Nanobody mutations against an RNA polymerase II subunit A small phosphatase-like protein

The target is the RNA polymerase II subunit A small phosphatase-like protein from Sphingobacterium, and the sequence shown may be one domain of it: METLIVLDLDKTLLYAVQNKLERDEDFKMGSYFIYKRPYLDHFLTLLARDFKLAIWSSADDVYVKQLVERIKPAHITFEFVWGRSRTTKKRKSVTDDYYFVKRLSKIKQKGFKLERTLIIDDTAEKSMLNYGNAVQVAEFTGDPVDDELLQLSNYLQTLKDAENVRIIEKRFWRNG
The binder is a nanobody, numbered sequentially along its chain, and its starting sequence is: EVQLVESGGGLVQAGGSLRLSCVASGITLGDRLIAWYRQPPGNERDWVATINLFSTLYADSVKGRFTVSRDNAKNTLYLQMNSLEPEDTATYYCWDTRSRIWGQGTLVTVSS

Folding the sequences together gives this model.
């Protein structure tokens, strides 16, 4: 059974901003300038050989689908592409603000085993909430010399045959 | 040990061209992410261009005038600089993101 990798979008695989950086964007979508994280195409292509891939973003569902269509290599298929409607809205106790939580039960309900599921996210708090399924990546804000996805692809290959990823220490994956 | 050695700098008049070289040893350039930076006198190092196996990226200030390329047989990275302006005056460095090694730099001076 192949391991499932669930990928966030913004600040994980790309950076979407309304003010252009001091370099050309990869493409525009609405009012957003989109900057793909370096190695993105290689990352997705390499991982698709040994893993099942999926997208889960807390952004608007339509926006997520459109964005994925612009970045997806033609020869790969995602198991699912989920946006905000698949998250759970939670209220912040102090400020009346809301945030969106990605509950692993939704993945389990889709028929995937959590022992064979990895969640890739740039937020430390979200990574801690995902019960040892998370691999935290550095936040991408357009740095043209970022190589996080290349390093991550090498690390994830070491996990492809693990029977239970939830018992493996992943917080310090960059250190070896 | 990783070493990066830049060369090809010099004095050139505005509108002119130069080609800088960055020769690597201790690593194979291959599919490595390598970048050119420049440091104008009295200023910070600014990013100029990045090359990896799949793409090249350029700062807005140099796009259309500068071209980065790679010769893997010579383990060398090039920066072709055309239509040079006095604002391009700087010490130019190449940088390997993985080893975090800088070269010693090569000075480019563009006179009006």
């Amino acid at each position: 059974m192949e391991t499932l990798i669930v990928l966030d979008l913004d600040k994980t695989l790309l950076y979407a901003v309304q003010n252009k950086l001091e370099r050309d964007e990869d493409f525009k979508m609405g009012s957003y300038f989109i900057y793909k994280r370096p190695y993105l195409d290689h990352f997705l292509t390499l991982l698709a050989r040994d893993f099942k891939l999926a997208i889960w973003s807390s952004a608007d569902d339509v926006y997520v689908k459109q964005l994925v269509e612009r970045i997806k290599p033609a020869h790969i298929t995602f198991e699912f592409v989920w946006g905000r409607s698949r998250t759970t809205k939670k209220r912040k106790s102090v400020t009346d603000d809301y945030y969106f939580v990605k509950r692993l039960s939704k993945i389990k309900q889709k028929g995937f085993k959590l022992e064979r599921t990895l969640i890739i996210d740039d937020t430390a708090e979200k990574s801690m909430l995902n019960y040892g399924n998370a691999v935290q990546v550095a936040e991408f804000t357009g740095d043209p010399v970022d190589d996080e996805l290349l390093q991550l692809s090498n690390y994830l290959q070491t996990l492809k045959d693990a029977e239970n990823v939830r018992i493996i220490e992943k917080r310090f994956w960059r250190n070896g | 040990e990783v070493q990066l050695v830049e060369s090809g700098g010099g004095l050139v008049q505005a509108g002119g061209s130069l080609r800088l070289s960055c020769v690597a040893s201790g690593i194979t350039l291959g599919d490595r992410l390598i970048a050119w930076y420049r440091q104008p006198p009295g200023n910070e190092r600014d990013w100029v261009a990045t090359i990896n196996l799949f793409s090249t990226l350029y700062a807005d200030s140099v796009k259309g005038r500068f071209t980065v390329s790679r010769d893997n047989a010579k383990n060398t990275l090039y920066l072709q600089m055309n239509s040079l302006e006095p604002e391009d005056t700087a010490t130019y460095y190449c940088w390997d993101t993985r080893s975090r090694i800088w070269g010693q730099g090569t000075l480019v001076t563009v006179s009006s």
The structures and the effects of all the mutations below were computed with a structure prediction model, not measured in a laboratory.

Trial 1 combined two mutations, L33V/T97P. Position 33 lies in CDR1 and position 97 in CDR3. The starting design had no reliable predicted placement on the target, so nothing could be said about what L33 or T97 touched. The double mutant outperformed the starting design in silico and became the parent for the next trial. In its model, V33 sat against the target's Y39 and V145, and P97 also rested on V145. Both new side chains are nonpolar, which probably suits a surface containing a valine and an aromatic ring. Because the two mutations came together, neither can be given the credit.

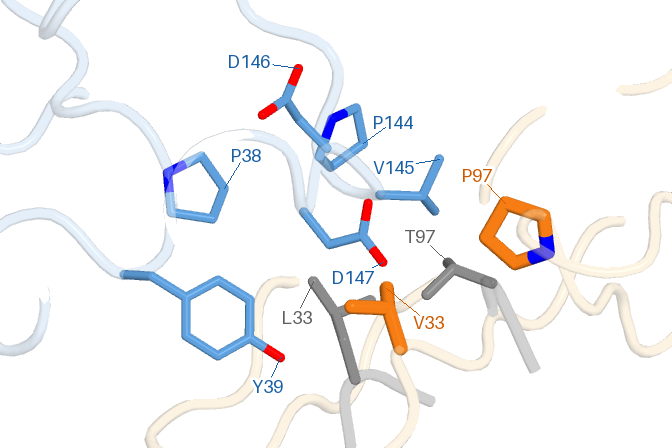
L33V/T97P in close-up, with the old side chains gray, the new ones orange and the target's residues blue, among them Y39, P144, V145 and D147. Throughout, dashed lines are the polar contacts of just the one model drawn; some don't hold up in repeat predictions, and the text doesn't count them.

Trial 2 was F54P, in CDR2. In the parent, F54 lay against two target residues, Y39 in a loop and H42 in a helix. The mutation was predicted to be severely damaging, and the parent was kept. No dependable placement remained, so no contacts could be assigned to P54. A likely reason is the loss of the aromatic ring, since proline is smaller and offers much less surface to Y39 and H42.

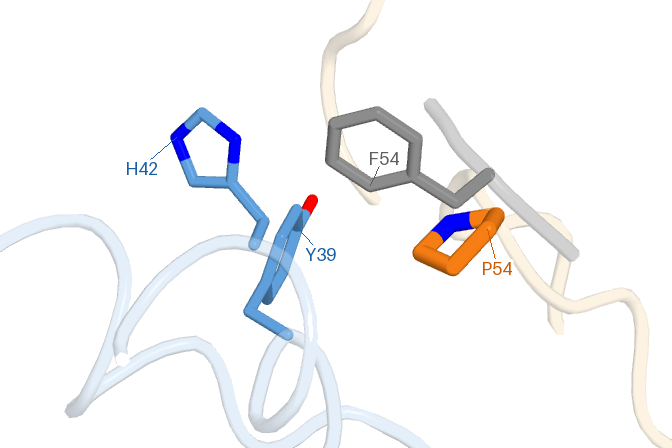
F54P laid onto the earlier design's pose, with the target's Y39 and H42.

Trial 3 paired V33I in CDR1 with F54L in CDR2. In the parent, V33 touched the target's Y39 and V145, while F54 covered Y39 and H42. The pair underperformed the parent in silico by a wide margin and was not carried forward. The model gave no trustworthy pose for it. Both replacements are still nonpolar, so greasiness alone does not seem to be enough. The extra bulk at 33, the missing aromatic ring at 54, or both could be responsible, and this trial cannot separate them.

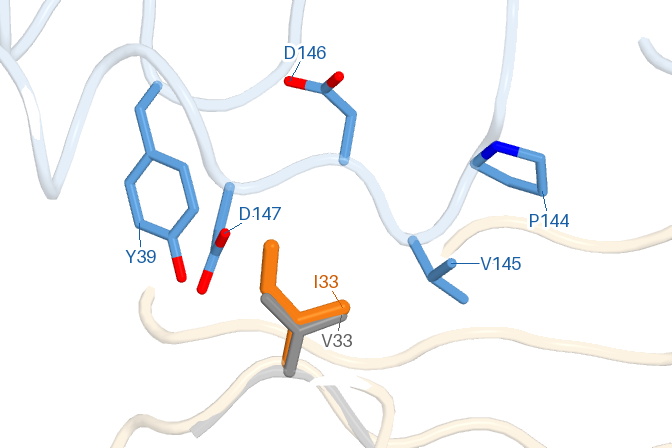
V33I laid onto the earlier design's pose, with target residues including Y39, P144, V145 and D147.

Trial 4 was R98H, in CDR3. R98 made only marginal contact in the parent, at the edge of D147, an acidic residue in a target helix. Even so, the mutation was predicted to be strongly damaging, and the parent stayed in place. The binder no longer had a convincing position on the target. Arginine carries a full positive charge, whereas histidine is mostly neutral near physiological pH, so a weaker attraction to D147 is a plausible cause.

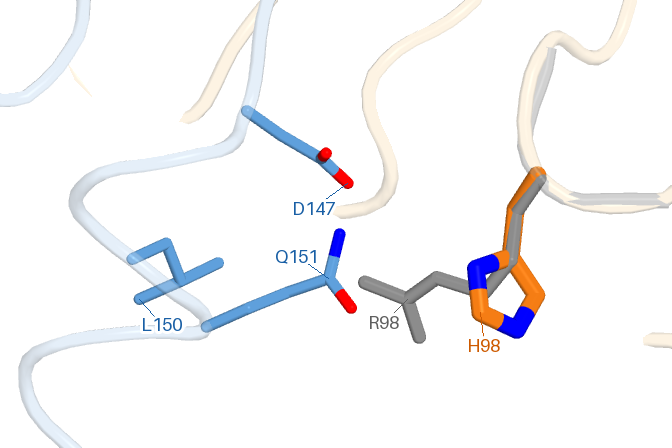
R98H laid onto the earlier design's pose, with the target's D147, L150 and Q151.

Trial 5 was R100K, also in CDR3. R100 had no lasting contact with the target in the parent. The lysine variant outperformed the parent in silico and replaced it. K100 had no lasting contact with the target either. The swap keeps the positive charge, which fits with its being accepted, but the contacts do not explain why it ranked higher.

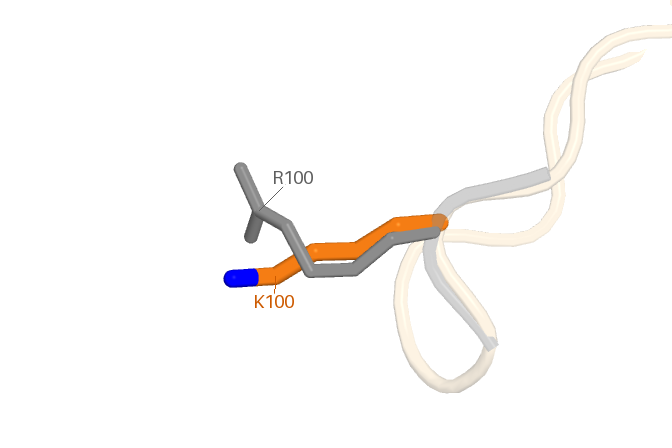
R100K in close-up, where no target residue is near enough to be drawn.

Trial 6 was T50I, in CDR2. T50 rested on P144 and V145, neighbors in a target loop. The mutation was predicted to be highly damaging and was dropped. The modelled interface could no longer be placed with confidence. Isoleucine is larger than threonine and lacks its hydroxyl group, so the side chain may simply be too bulky for this spot, although the model does not show this directly.

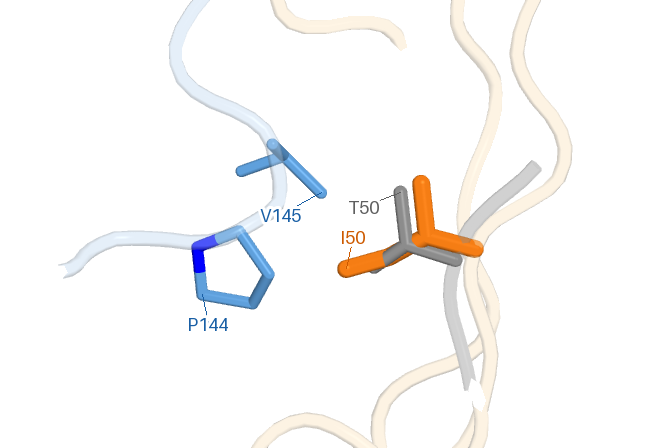
T50I in close-up, with the target's P144 and V145.

Trial 7 returned to position 97 in CDR3 with P97V. P97 lay against the target's V145. Valine there underperformed the parent in silico by a large margin, and the parent was retained. The prediction offered no firm pose from which to read the contacts of V97. Valine is nonpolar and close to proline in size, so neither property accounts for the result, and the contacts leave it unexplained.

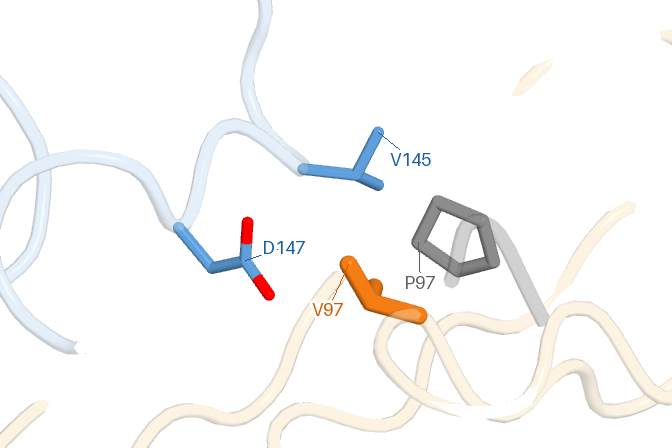
P97V in close-up, with the target's V145 and D147.

Trial 8 was L57H, in CDR2. L57 covered the target's P144. The histidine variant was predicted to be very damaging, and the parent was not replaced. Confidence in the binding pose was lost. Histidine is polar where leucine is greasy, which probably makes it a poorer partner for a proline.

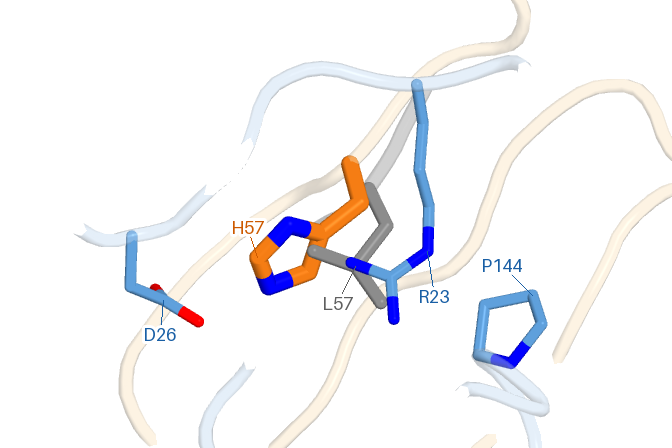
L57H in close-up, with the target's R23, D26 and P144.

Trial 9 was P97G, which changed the same CDR3 proline that touched V145 on the target. Glycine was predicted to be damaging, though not as severely as several earlier mutations, and the parent was kept. G97 had no stable contact with the target. The binder's W95 moved onto V145 instead, while the salt bridge between the binder's R98 and the target's D147 disappeared. Glycine has no side chain to cover V145, and the new tryptophan contact apparently did not make up for the losses.

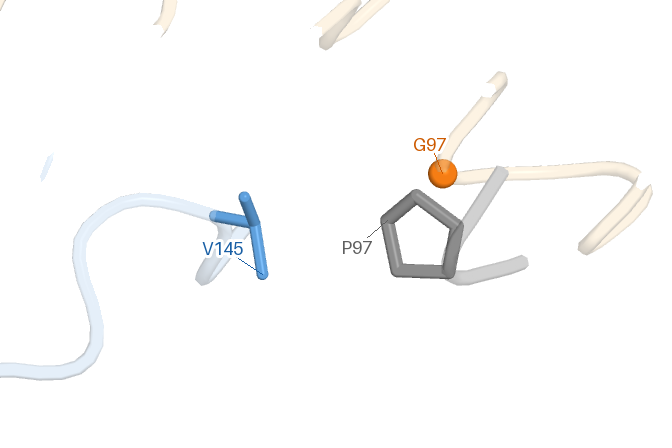
P97G in close-up, with the target's V145.

Trial 10 was I34V, in CDR1. I34 had no steady contact with the target. The mutation was predicted to be advantageous, and the variant became the new parent. V34 did not touch the target steadily either. The change removes a little bulk from a nonpolar side chain, and any benefit would have to be indirect. The contacts do not show what it was.

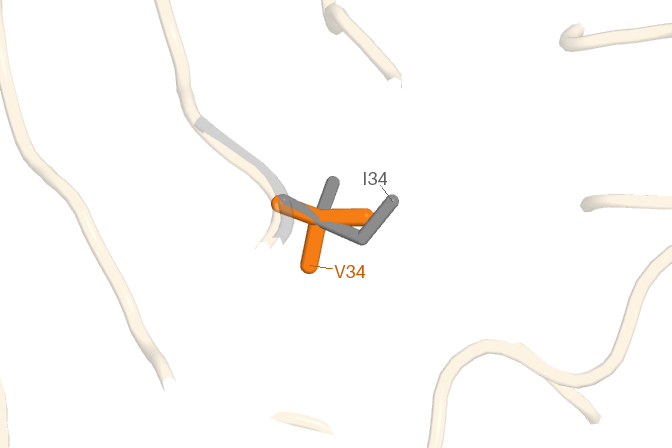
I34V in close-up, where no target residue is near enough to be drawn.

Trial 11 was R98W, in CDR3. In this parent, R98 formed a salt bridge with the target's D147, and it both hydrogen-bonded to and lay against Q151, one turn further along the same helix. Tryptophan underperformed the parent in silico by a wide margin and was not kept. No reliable pose survived. Tryptophan is large but uncharged, so it cannot form a salt bridge with D147, and size does not seem to replace charge here.

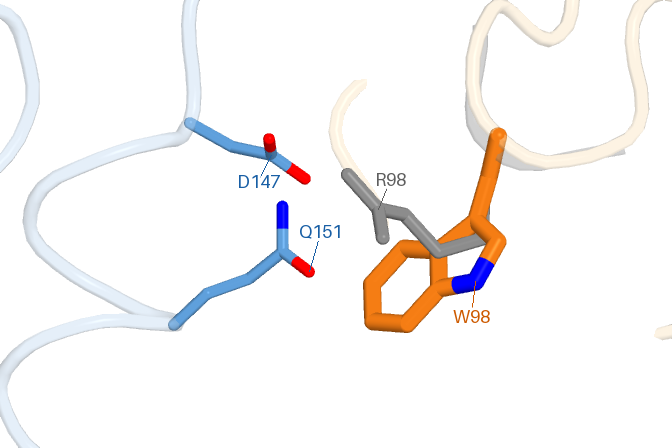
R98W laid onto the earlier design's pose, with the target's D147 and Q151.

Trial 12 was Y58T, in CDR2. Y58 only grazed the target's R23. The mutation was predicted to be tolerated, ranking level with the parent, which therefore stayed as it was. T58 kept the same slight contact with R23. Since Y58 contributed little contact, a smaller side chain probably cost little. The salt bridge between R98 and D147 was missing from this model, yet the ranking hardly moved, so that one interaction should not be given too much weight.

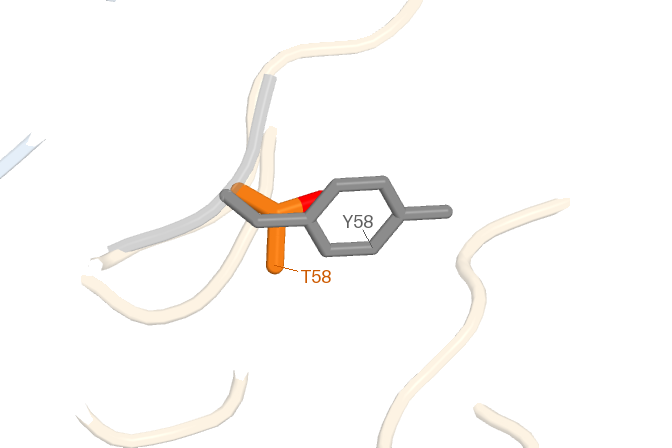
Y58T in close-up, where no target residue is near enough to be drawn.

Trial 13 was L57T, at the CDR2 leucine that covered the target's P144. Threonine was predicted to be severely damaging, and the parent was kept. T57 lost P144 and made only a slight contact with R23, while the binder's D60 came close to the target's E22, which has the same negative charge. Threonine is smaller and more polar than leucine, so poorer cover over P144 is the likely reason.

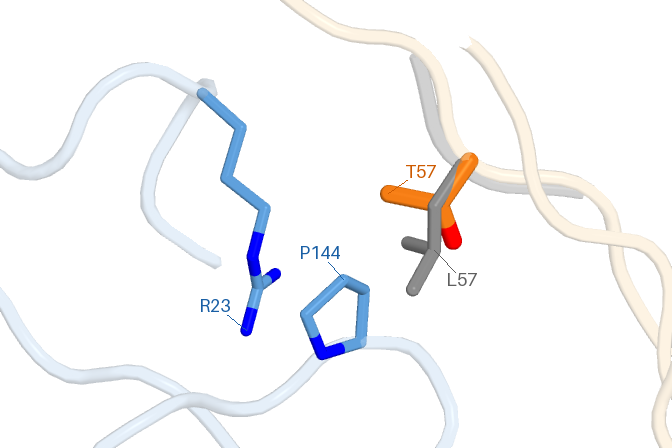
L57T in close-up, with the target's R23 and P144.

Trial 14 combined A35I in CDR1 with P97M in CDR3. A35 made a faint contact with the target's V145, and P97 lay more fully against the same residue. The double mutant fell far below the parent in silico and was not adopted. It had no dependable pose. Both new side chains are larger than the old ones, so crowding around V145 is possible, but the trial does not show which mutation did the harm.

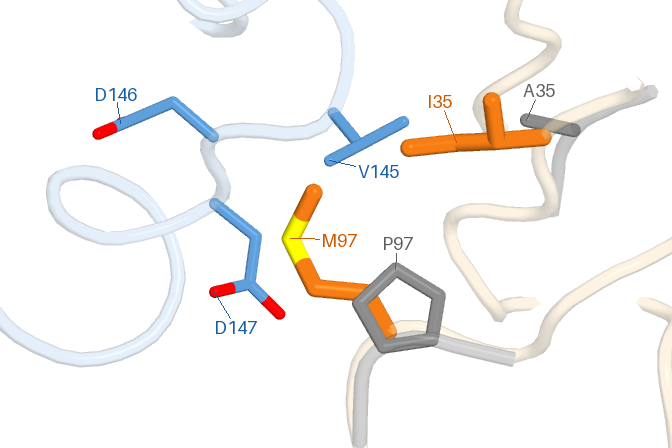
P97M/A35I laid onto the earlier design's pose, with the target's V145, D146 and D147.

Trial 15 was L57V, once more at the residue covering P144. Valine was predicted to be very damaging, and the parent again stood. The contacts of V57 could not be read, because the pose was no longer credible. Valine is as nonpolar as leucine but smaller, which suggests that this site depends on reach as well as greasiness.

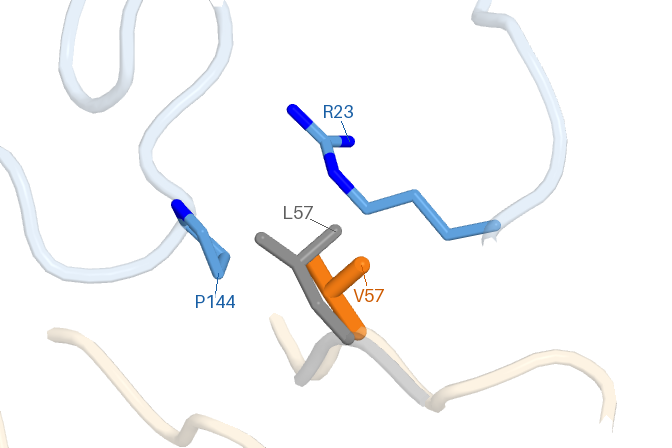
L57V in close-up, with the target's R23 and P144.

The best design overall was the one from trial 10, which carries L33V/I34V/T97P/R100K relative to the start and is predicted to be far better than it: EVQLVESGGGLVQAGGSLRLSCVASGITLGDRVVAWYRQPPGNERDWVATINLFSTLYADSVKGRFTVSRDNAKNTLYLQMNSLEPEDTATYYCWDPRSKIWGQGTLVTVSS

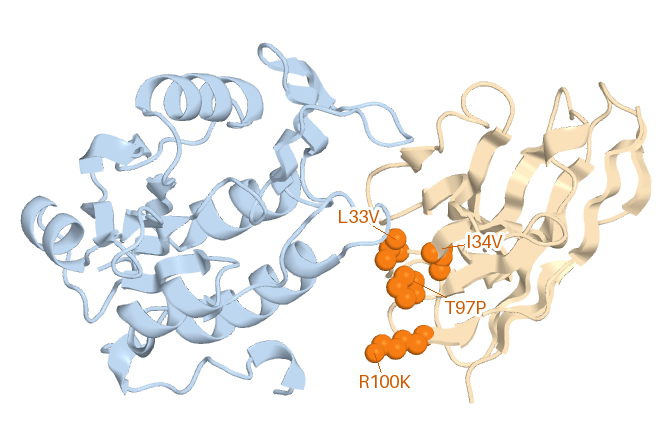
The whole final complex, with the target pale blue, the binder pale orange, and the side chains that differ from the start shown as orange spheres.

What does this target want from a binder? The predictions favor a nonpolar patch bordered by charges. For the target's P144, they favor leucine at 57, since histidine, threonine and valine all fared far worse. For Y39 and H42, they favor phenylalanine at 54. Proline failed there alone, and leucine failed only alongside V33I, so the case against leucine is weaker. Near V145, proline is favored at 97. Glycine and valine each ranked lower, and methionine did so together with A35I, but nonpolar character alone does not explain the pattern. Valine at 33 and threonine at 50 also suit this area, and larger side chains there are best avoided, though at 33 the evidence comes from paired mutations.

Arginine is favored at 98, facing D147 and Q151, since both histidine and tryptophan were predicted to be damaging. In the final model, the binder's D60 forms a salt bridge with the target's K20, and K63 forms one with D24. D60 also lies close to D24, which has the same charge, so adding more negative charge there looks risky. W47, N52, L53, D60 and K63 all touch the target but were never varied, so their importance remains an inference. Finally, R100K and I34V ranked higher without touching the target, a reminder that positions outside the contact surface can also matter in these predictions.